The target is a HEPN domain-containing protein from Cyclobacteriaceae, possibly just one domain of it. Its binding site combines helical and loop surfaces, and the binder is an 87-residue helical miniprotein.

Target sequence: MENLKNPILDKADNFFYAAKDELCRPEEDVVAYSVCRNAYYAVVNYLGSFLGEHGVEFQEKDQVDDLLKQCRAIDGKFNTLNLSPMYRRADTEDPWMNIDMANDFIIMAENTRKVVSGN

Starting binder: MSEKQKKLEDAVEDFKIDLYDLEWDLKEAYEAIVKKVKRKAKEKGLGEEMEKLVKKADKKFDELMKQYRKERKQIISDLRKEVKKAQ

Predicted complex (target, then binder):
Amino acid sequence: MENLKNPILDKADNFFYAAKDELCRPEEDVVAYSVCRNAYYAVVNYLGSFLGEHGVEFQEKDQVDDLLKQCRAIDGKFNTLNLSPMYRRADTEDPWMNIDMANDFIIMAENTRKVVSGN
Amino acid sequence: MSEKQKKLEDAVEDFKIDLYDLEWDLKEAYEAIVKKVKRKAKEKGLGEEMEKLVKKADKKFDELMKQYRKERKQIISDLRKEVKKAQ
């Protein structure tokens, strides 16, 4: 009987709920960069958990656009995700994160969680 | 490309990602510090004064981040050149 802990999915959930907890603080206390960073790594680990279930190795440093591409190659349900605001580039300035971006990042993480869960 | 060169290129890419994460860490820490300072100033009735000082600090921090990104790009470029020289 298998009662396997899924540490990748647990890690993704930890990041996701850490992002939500930060955003729920009084607005003057919310650190938008913390929300965005946690939501970003939630997405990485949600996509990674799906890849792991299909025998595809990933590294936590793999970029979101590459991970999403691999997920889409396995299952078309990932075509519904728009994660382009999370794509990082070596040669460009990162925008300043604000509350609007923090909300957008949480929505992306929630959508990714729903797609990975089979919904 | 040799197996050694592939491994070195992968290591440089990992380092690049770590340098991107460092930028996020710095911006996260800066924002957290600024919010704490603003709250303490507001509790002392100095909220408007502190807001003006923070605007000046924000401009300086932006300048530092631009310089960091420029140096980061140069560091990665230099490392890639050294990897290509390794046989």
């Amino acid at each position: 009987m298998e009662n396997l802990k899924n540490p990748i999915l647990d890690k993704a959930d930890n990041f996701f709920y850490a992002a939500k907890d930060e955003l729920c603080r009084p607005e003057e206390d919310v650190v938008a960069y913390s929300v965005c960073r946690n939501a970003y790594y939630a997405v990485v680990n949600y996509l990674g958990s799906f890849l792991g279930e299909h025998g595809v190795e990933f590294q936590e440093k793999d970029q979101v656009d590459d991970l999403l591409k691999q997920c889409r190659a396995i299952d078309g349900k990932f075509n519904t995700l728009n994660l382009s605001p999370m794509y990082r580039r070596a040669d460009t300035e990162d925008p300043w994160m604000n509350i609007d971006m923090a909300n957008d990042f949480i929505i992306m993480a929630e959508n990714t969680r729903k797609v990975v869960s089979g919904n | 490309m040799s197996e050694k060169q592939k491994k070195l290129e992968d290591a440089v890419e990992d380092f690049k990602i770590d340098l991107y994460d460092l930028e996020w860490d710095l911006k996260e820490a800066y924002e957290a510090i600024v919010k704490k300072v603003k709250r303490k100033a507001k509790e002392k009735g100095l909220g408007e004064e502190m807001e003006k000082l923070v605007k000046k600090a924000d401009k300086k921090f932006d300048e530092l981040m631009k310089q960091y990104r420029k140096e980061r790009k140069q560091i990665i470029s230099d490392l890639r050149k050294e990897v290509k020289k390794a046989q």

The middle of the site presents Tyr33, Ser34, Arg37, Tyr40 and Arg88, with Lys61 nearby. On one flank lies the stretch from Asp29 to Ala32, and on another a loop carrying Glu93, Asp94 and Trp96. The binder's first helix makes most of the starting contacts, while its second meets that loop.

All structures and binding effects here, however plausible, are computed rather than measured. Every mutation is in the binder, and each round is compared with the template, the best design so far.

## Round 1

When Asp14 to Trp, Asp62 to Tyr and Lys73 to Thr are modeled, the stability of the complex is about the same. Trp14 keeps the contact with target Lys61 and adds Gln59. Tyr62 still lies against target Trp96, but its hydrogen bond goes to Glu93 instead. Position 73 only grazes the target either way, and binder Tyr20 loses its packing on target Arg89. The extra aromatic surface brings no net gain, so the template stays.

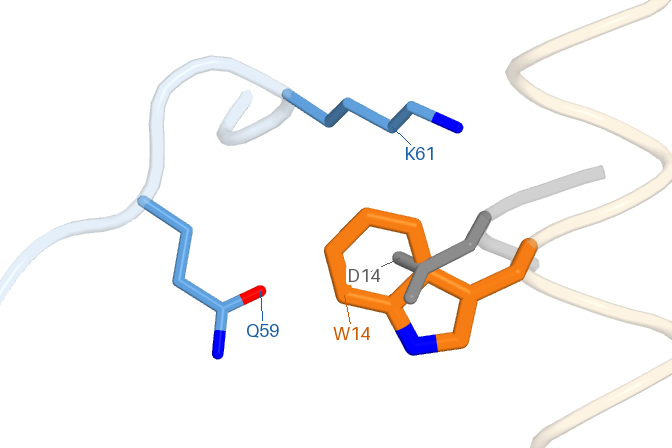
Asp14 to Trp beside target Gln59 and Lys61, with the old side chain gray, the new one orange and target residues blue. In every panel, a dashed line is a polar contact in that particular model; the text goes by what most predictions agree on, which may be fewer bonds.

## Round 2

With Asp25 to Leu, Glu31 to Thr and Phe61 to Tyr, the predicted interaction is badly undermined. The variant cannot be placed reliably, so only the old contacts offer clues. Leucine cannot replace Asp25's salt bridge to target Arg37, and threonine is probably too short for Glu31's hydrogen bonds to the backbone of target Ala32 and Tyr33. Tyr61 adds a hydroxyl to a ring that packed against target Trp96.

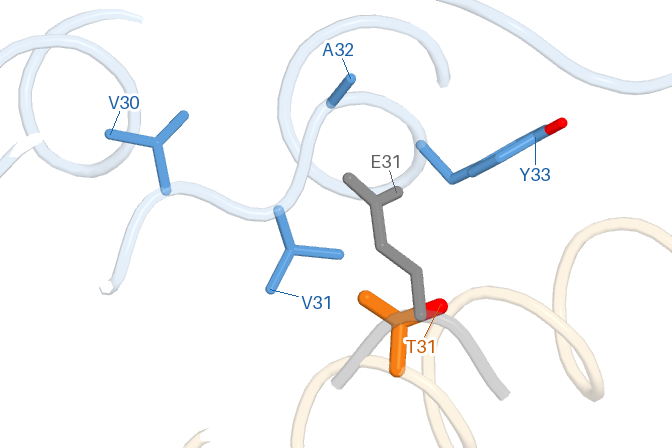
Glu31 to Thr, with target Val30, Val31, Ala32 and Tyr33.

## Round 3

Introduce Tyr20 to Phe, Lys27 to Pro and Lys66 to Leu, and you get a steep decline in predicted binding, with no trustworthy arrangement of the complex. Phe20 lacks the hydroxyl that presumably bonds to the backbone of target Arg89, Ala90 and Asp91. Proline probably disrupts the first helix where Lys27 rested on target Tyr33 and Trp96. Lys66 had little contact to lose.

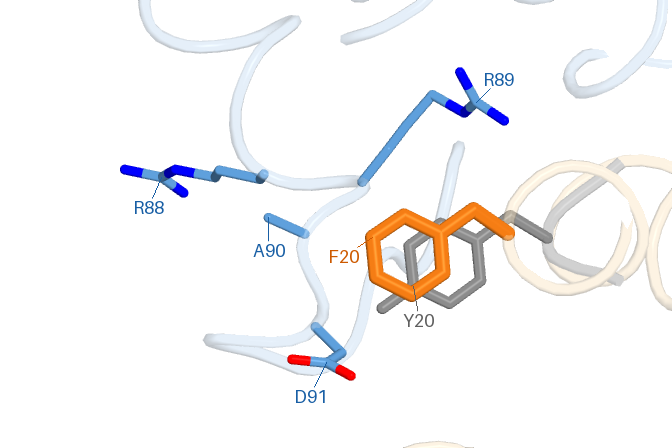
Tyr20 to Phe, with target Arg88, Arg89, Ala90 and Asp91.

## Round 4

The variant carrying Asp14 to Arg, Trp24 to Met and Lys27 to Trp is predicted to be a far weaker binder than the template. Its position on the target is uncertain. Trp24 packed against target Tyr33, Arg37, Tyr40 and Arg88, and methionine lacks its broad, flat face. Trp27 may crowd the target's aromatic rings, while Arg14 brings a positive charge toward target Lys61.

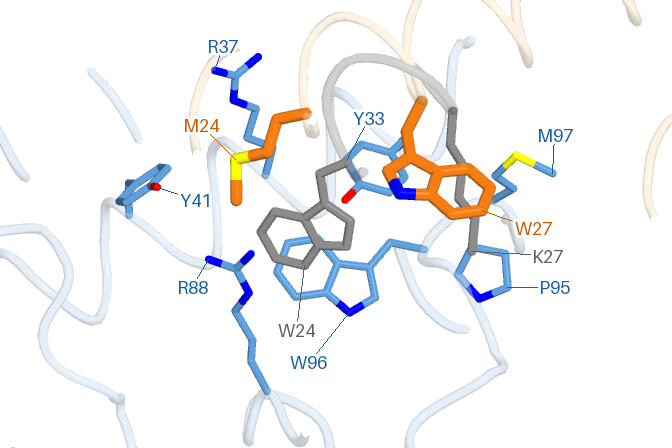
Trp24 to Met and Lys27 to Trp, with target residues including Tyr33, Arg37, Arg88 and Trp96.

## Round 5

Lys27 to Ile, Glu31 to Leu and Lys66 to Met render the binder much less sticky in the prediction, and no clear binding mode emerges. Leu31 cannot hydrogen-bond to the target backbone as glutamate did, which is one plausible cost. Branched Ile27 may also fit poorly against target Tyr33 and Trp96, whereas position 66 was only marginally involved.

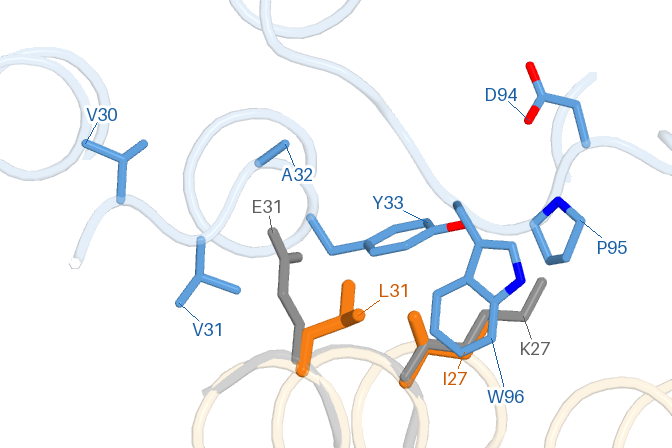
Glu31 to Leu and Lys27 to Ile, with target residues including Val31, Ala32, Tyr33 and Trp96.

## Round 6

When Lys16 to Leu, Tyr20 to His and Trp24 to Arg are modeled, the complex is strongly destabilized and its geometry is unresolved. Arg24 would put a positive charge between target Arg37 and Arg88, where an aromatic ring sat. His20 has less reach than tyrosine toward the target backbone around Arg89. Leu16 alters a smaller contact, with target Ala90.

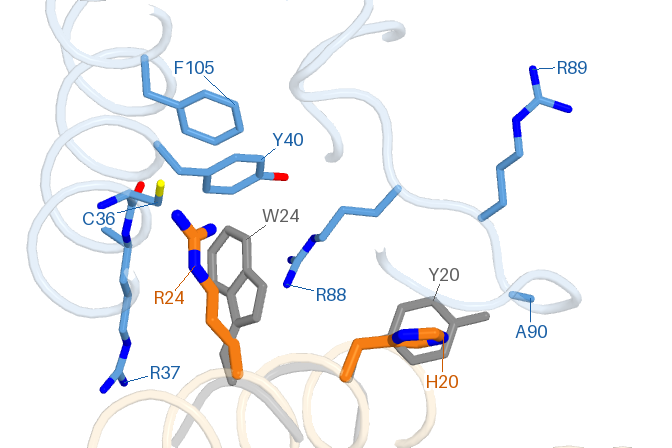
Trp24 to Arg and Tyr20 to His, laid onto the earlier design's pose, with target residues including Arg37, Tyr40, Arg88 and Arg89.

## Round 7

Glu23 to Asp, Asp25 to Asn and Arg39 to Ser undermine the predicted interaction, and leave the docking in doubt. Asp23 keeps the negative charge that sat near target Asp94. Asn25 preserves shape but gives up the charge pairing with target Arg37. Ser39 removes a likely repulsion from target Arg25, but also the salt bridge to target Asp29.

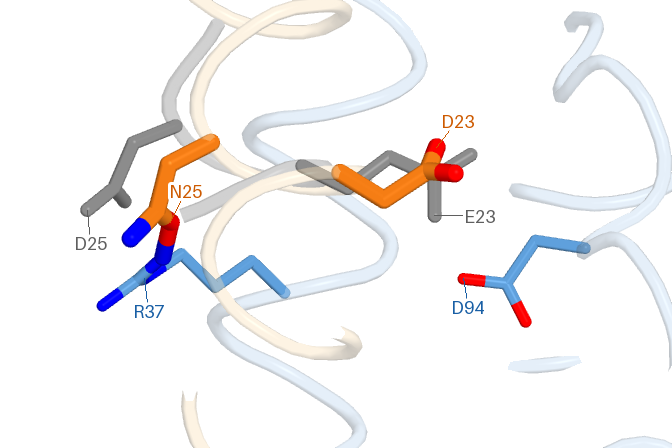
Asp25 to Asn and Glu23 to Asp, with target Arg37 and Asp94.

## Round 8

Put in Tyr20 to Phe, Glu23 to Arg and Glu31 to Lys, and predicted binding falls sharply, without a dependable model of the complex. Arg23 ought to complement target Asp94, but any benefit is hidden. Tyr20's hydroxyl is gone again, and Lys31 cannot accept hydrogen bonds from the target's backbone amides, as glutamate can.

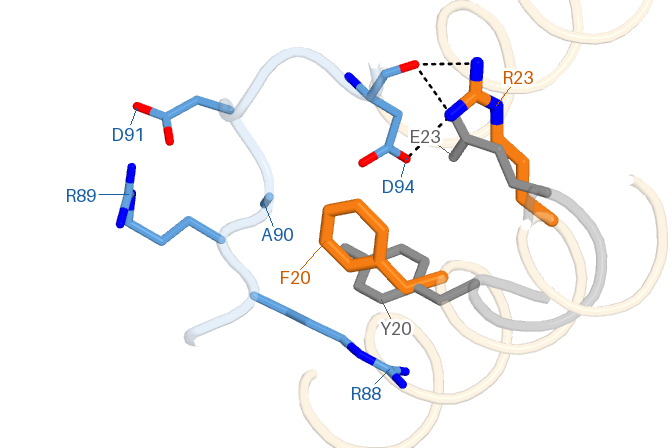
Tyr20 to Phe and Glu23 to Arg, with target Arg88 through Asp91 and Asp94.

## Round 9

Built from the template, the variant with Asp25 to Asn, Glu28 to Asp and Lys73 to Arg is computed to be much the weaker binder. It finds no convincing placement. Both Asp25 and Glu28 paired with target Arg37, and now one is neutral and the other shorter. Asp28 may also fall short of target Ser34, to which Glu28 hydrogen-bonded. Arg73 is a conservative change at the rim.

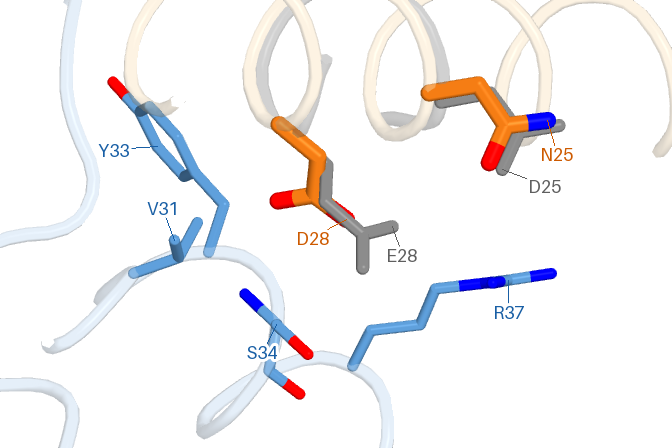
Glu28 to Asp and Asp25 to Asn, with target Val31, Tyr33, Ser34 and Arg37.

## Round 10

Asp21 to Pro, Glu28 to Leu and Phe61 to Trp make the modeled binder far less sticky, with no settled orientation. The side chains that formed salt bridges to target Arg88 and Arg37, at positions 21 and 28 respectively, are both gone. Proline also threatens the helix, and Trp61 may be too large beside target Trp96.

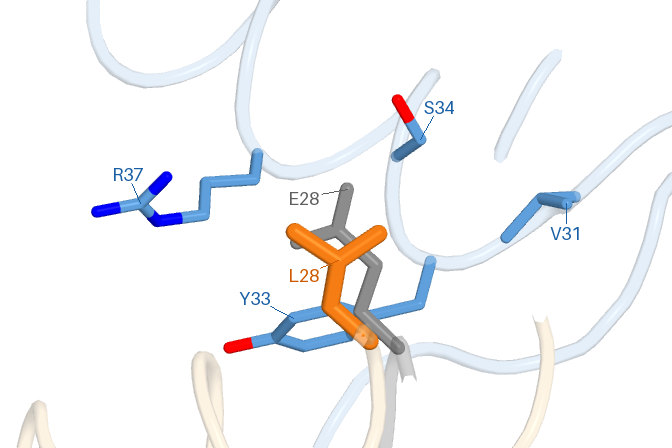
Glu28 to Leu, with target Val31, Tyr33, Ser34 and Arg37.

## Round 11

When Glu28 to Lys, Arg39 to Leu and Arg72 to His are modeled, the complex is greatly destabilized, and its structure is unreliable. Lys28 would turn attraction to target Arg37 into repulsion, and Leu39 cannot pair with target Asp29. Arg72 only brushed target Ala90, so it seems the least likely cause. The starting design remains the template.

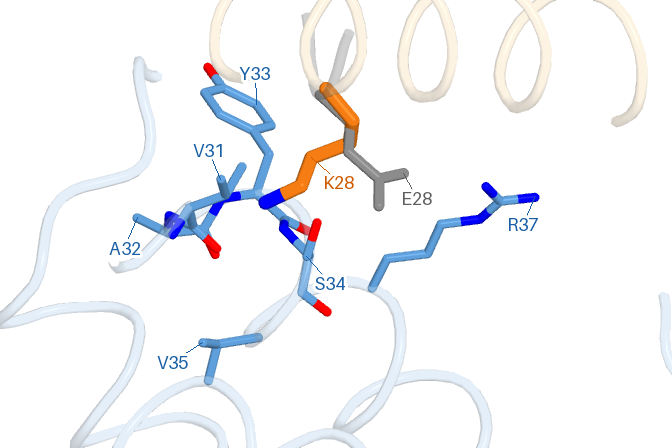
Glu28 to Lys, laid onto the earlier design's pose, with target residues including Tyr33, Ser34 and Arg37.

## Round 12

With Lys16 to Gln, Lys27 to Gly and Asp62 to Arg, the predicted interaction is greatly reinforced. Arg62 trades a hydrogen bond to target Trp96 for a salt bridge to Asp94, while still packing on the tryptophan. A positive side chain suits this acidic loop. Gln16 leaves target Ala90, and Gly27 only grazes target Tyr33, perhaps giving the helix room to settle.

Elsewhere, binder Glu13 pairs with target Arg89, and binder Trp24 gains a backbone hydrogen bond with target Arg37. Binder Tyr20 gives up target Ala90 and touches Gln63, while binder Glu23 no longer sits close to target Asp94. No mutation can be credited alone, and all three enter the new template.

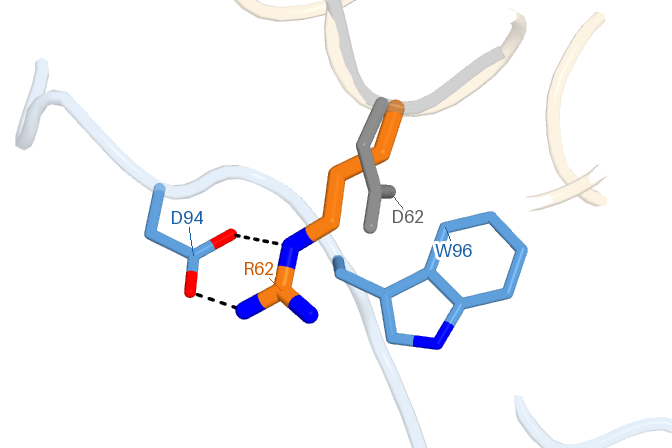
Asp62 to Arg, with the old binder laid onto the new pose, beside target Asp94 and Trp96.

## Round 13

Introduce Asp25 to Glu, Lys35 to Ile and Arg62 to Gln, and predicted binding declines. Glu25 keeps its charge yet loses target Arg37, suggesting that length matters too. Ile35 still touches target Asp29 and Val31 but drops the hydrogen bond to the Val30 backbone. Gln62 retains target Trp96 without the bridge to Asp94. Binder Trp24's backbone hydrogen bond also goes, and the template is kept.

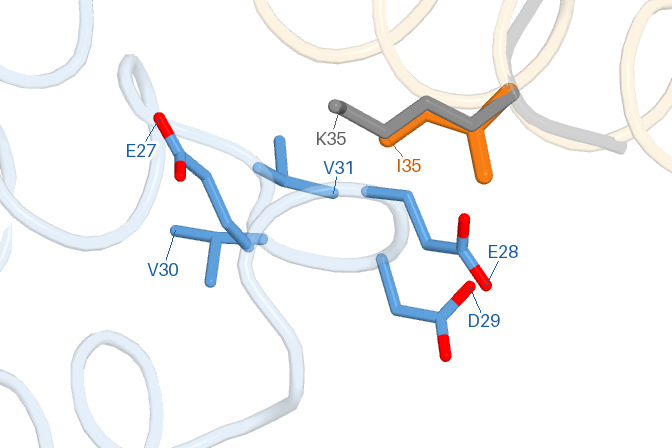
Lys35 to Ile, with target Glu27 through Val31.

## Round 14

The variant with Gly27 to Leu, Glu28 to Leu and Lys66 to Tyr is predicted to bind far more weakly than the template. Leu27 packs on target Tyr33 and Trp96, and Leu28 on Val31, Tyr33 and Ser34. However, Glu28's hydrogen bond to target Ser34 and salt bridge to Arg37 disappear, and Tyr66 loses lysine's packing on target Asp94 and Pro95. The added hydrophobic contact apparently cannot pay for these losses.

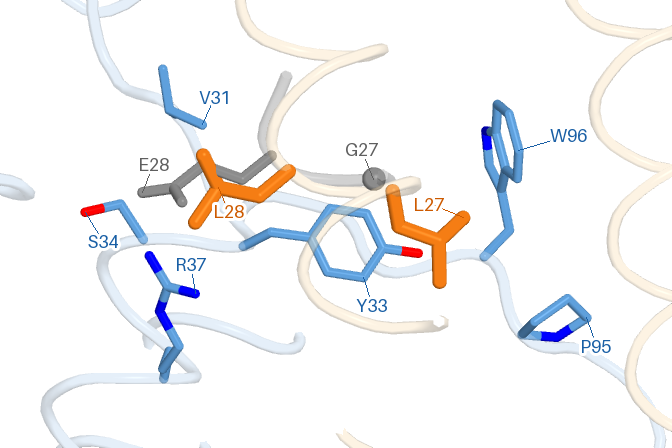
Glu28 to Leu and Gly27 to Leu, with target residues including Tyr33, Ser34, Arg37 and Trp96.

## Round 15

Glu13 to Asp, Glu31 to Gln and Lys56 to Glu make the binder stickier in the prediction. Gln31 keeps the hydrogen bonds to the backbone of target Ala32 and Tyr33 and adds one to that of Met97, plausibly because an amide can donate as well as accept. Its packing shifts to Tyr33, and binder Met65 gains contact with target Tyr33 and Trp96.

Asp13 loses the bridge to target Arg89, and position 56 has no steady contact before or after. Gln31 is thus the likeliest contributor, though it is not tested alone. All three are carried into the template.

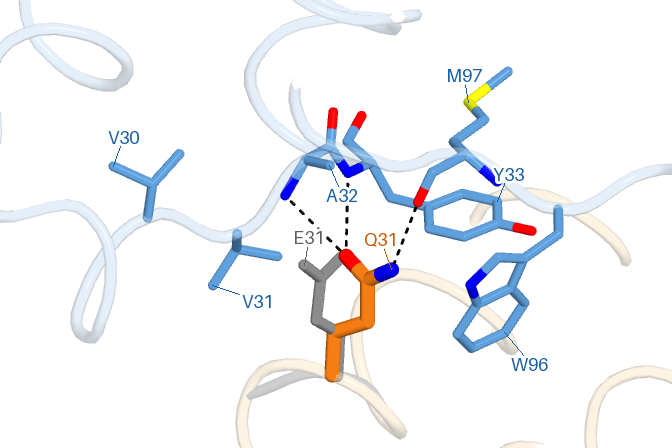
Glu31 to Gln, with target residues including Ala32, Tyr33 and Met97.

## Round 16

When Asp18 to Glu, Asp21 to Gln and Asp25 to Ser are modeled, the complex is strongly destabilized. Position 18 has no steady contact in either form. Gln21 exchanges the salt bridge to target Arg88 for hydrogen bonds to Arg37 and Tyr41, and Ser25 reduces its bridge with Arg37 to a hydrogen bond. Binder Glu23 picks up target Arg88, but binder Tyr20, Trp24 and Met65 each lose a contact. Neutral groups seem poor substitutes for acids on this basic patch.

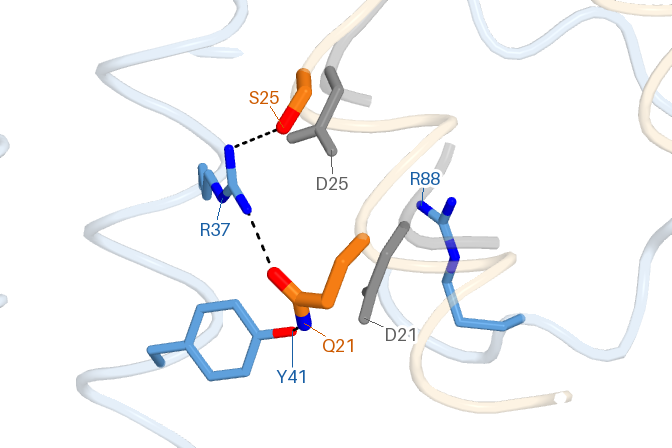
Asp21 to Gln and Asp25 to Ser, with target Arg37, Tyr41 and Arg88.

## The resulting design

The best design comes from round 15. It carries Lys16 to Gln, Lys27 to Gly and Asp62 to Arg, followed by Glu13 to Asp, Glu31 to Gln and Lys56 to Glu. It is predicted to bind far better than the start, with a confidently modeled interface.

Final binder: MSEKQKKLEDAVDDFQIDLYDLEWDLGEAYQAIVKKVKRKAKEKGLGEEMEKLVKEADKKFRELMKQYRKERKQIISDLRKEVKKAQ

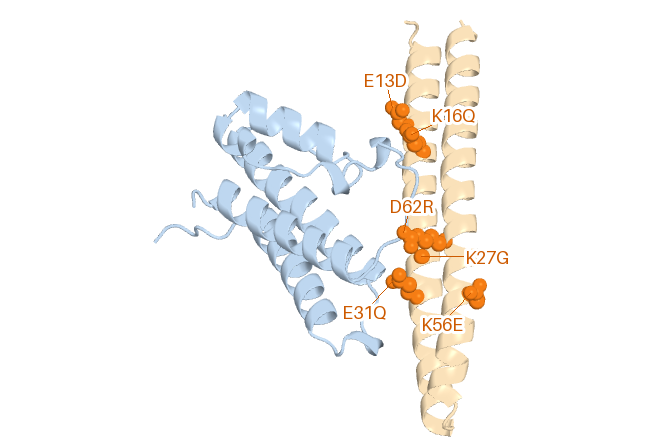
The whole final complex, with the target pale blue, the binder pale orange and side chains that differ from the start as orange spheres.

## What this target wants

Since mutations always came in threes, these preferences are inferences. The predictions favor a broad aromatic, binder Trp24, against target Tyr33, Arg37, Tyr40, Arg88 and Met97, with binder Tyr20 packing alongside. Around it they favor acids of the right length: Asp21 for target Arg88, Asp25 for Arg37, and Glu28 for both Arg37 and Ser34.

Farther along the first helix, they favor glycine at 27 and polar side chains that reach the target backbone, Gln31 and Lys35. On the second helix, binder Phe61 and Met65 cover target Trp96, while Arg62 and Arg72 pair with target Asp94 and Asp91, and Lys66 and Arg69 lie along the same loop.

The predictions argue against neutralizing, reversing or resizing the central acids, replacing Trp24 or Tyr20, putting proline in the first helix, and trading well-placed polar contacts for hydrophobic bulk.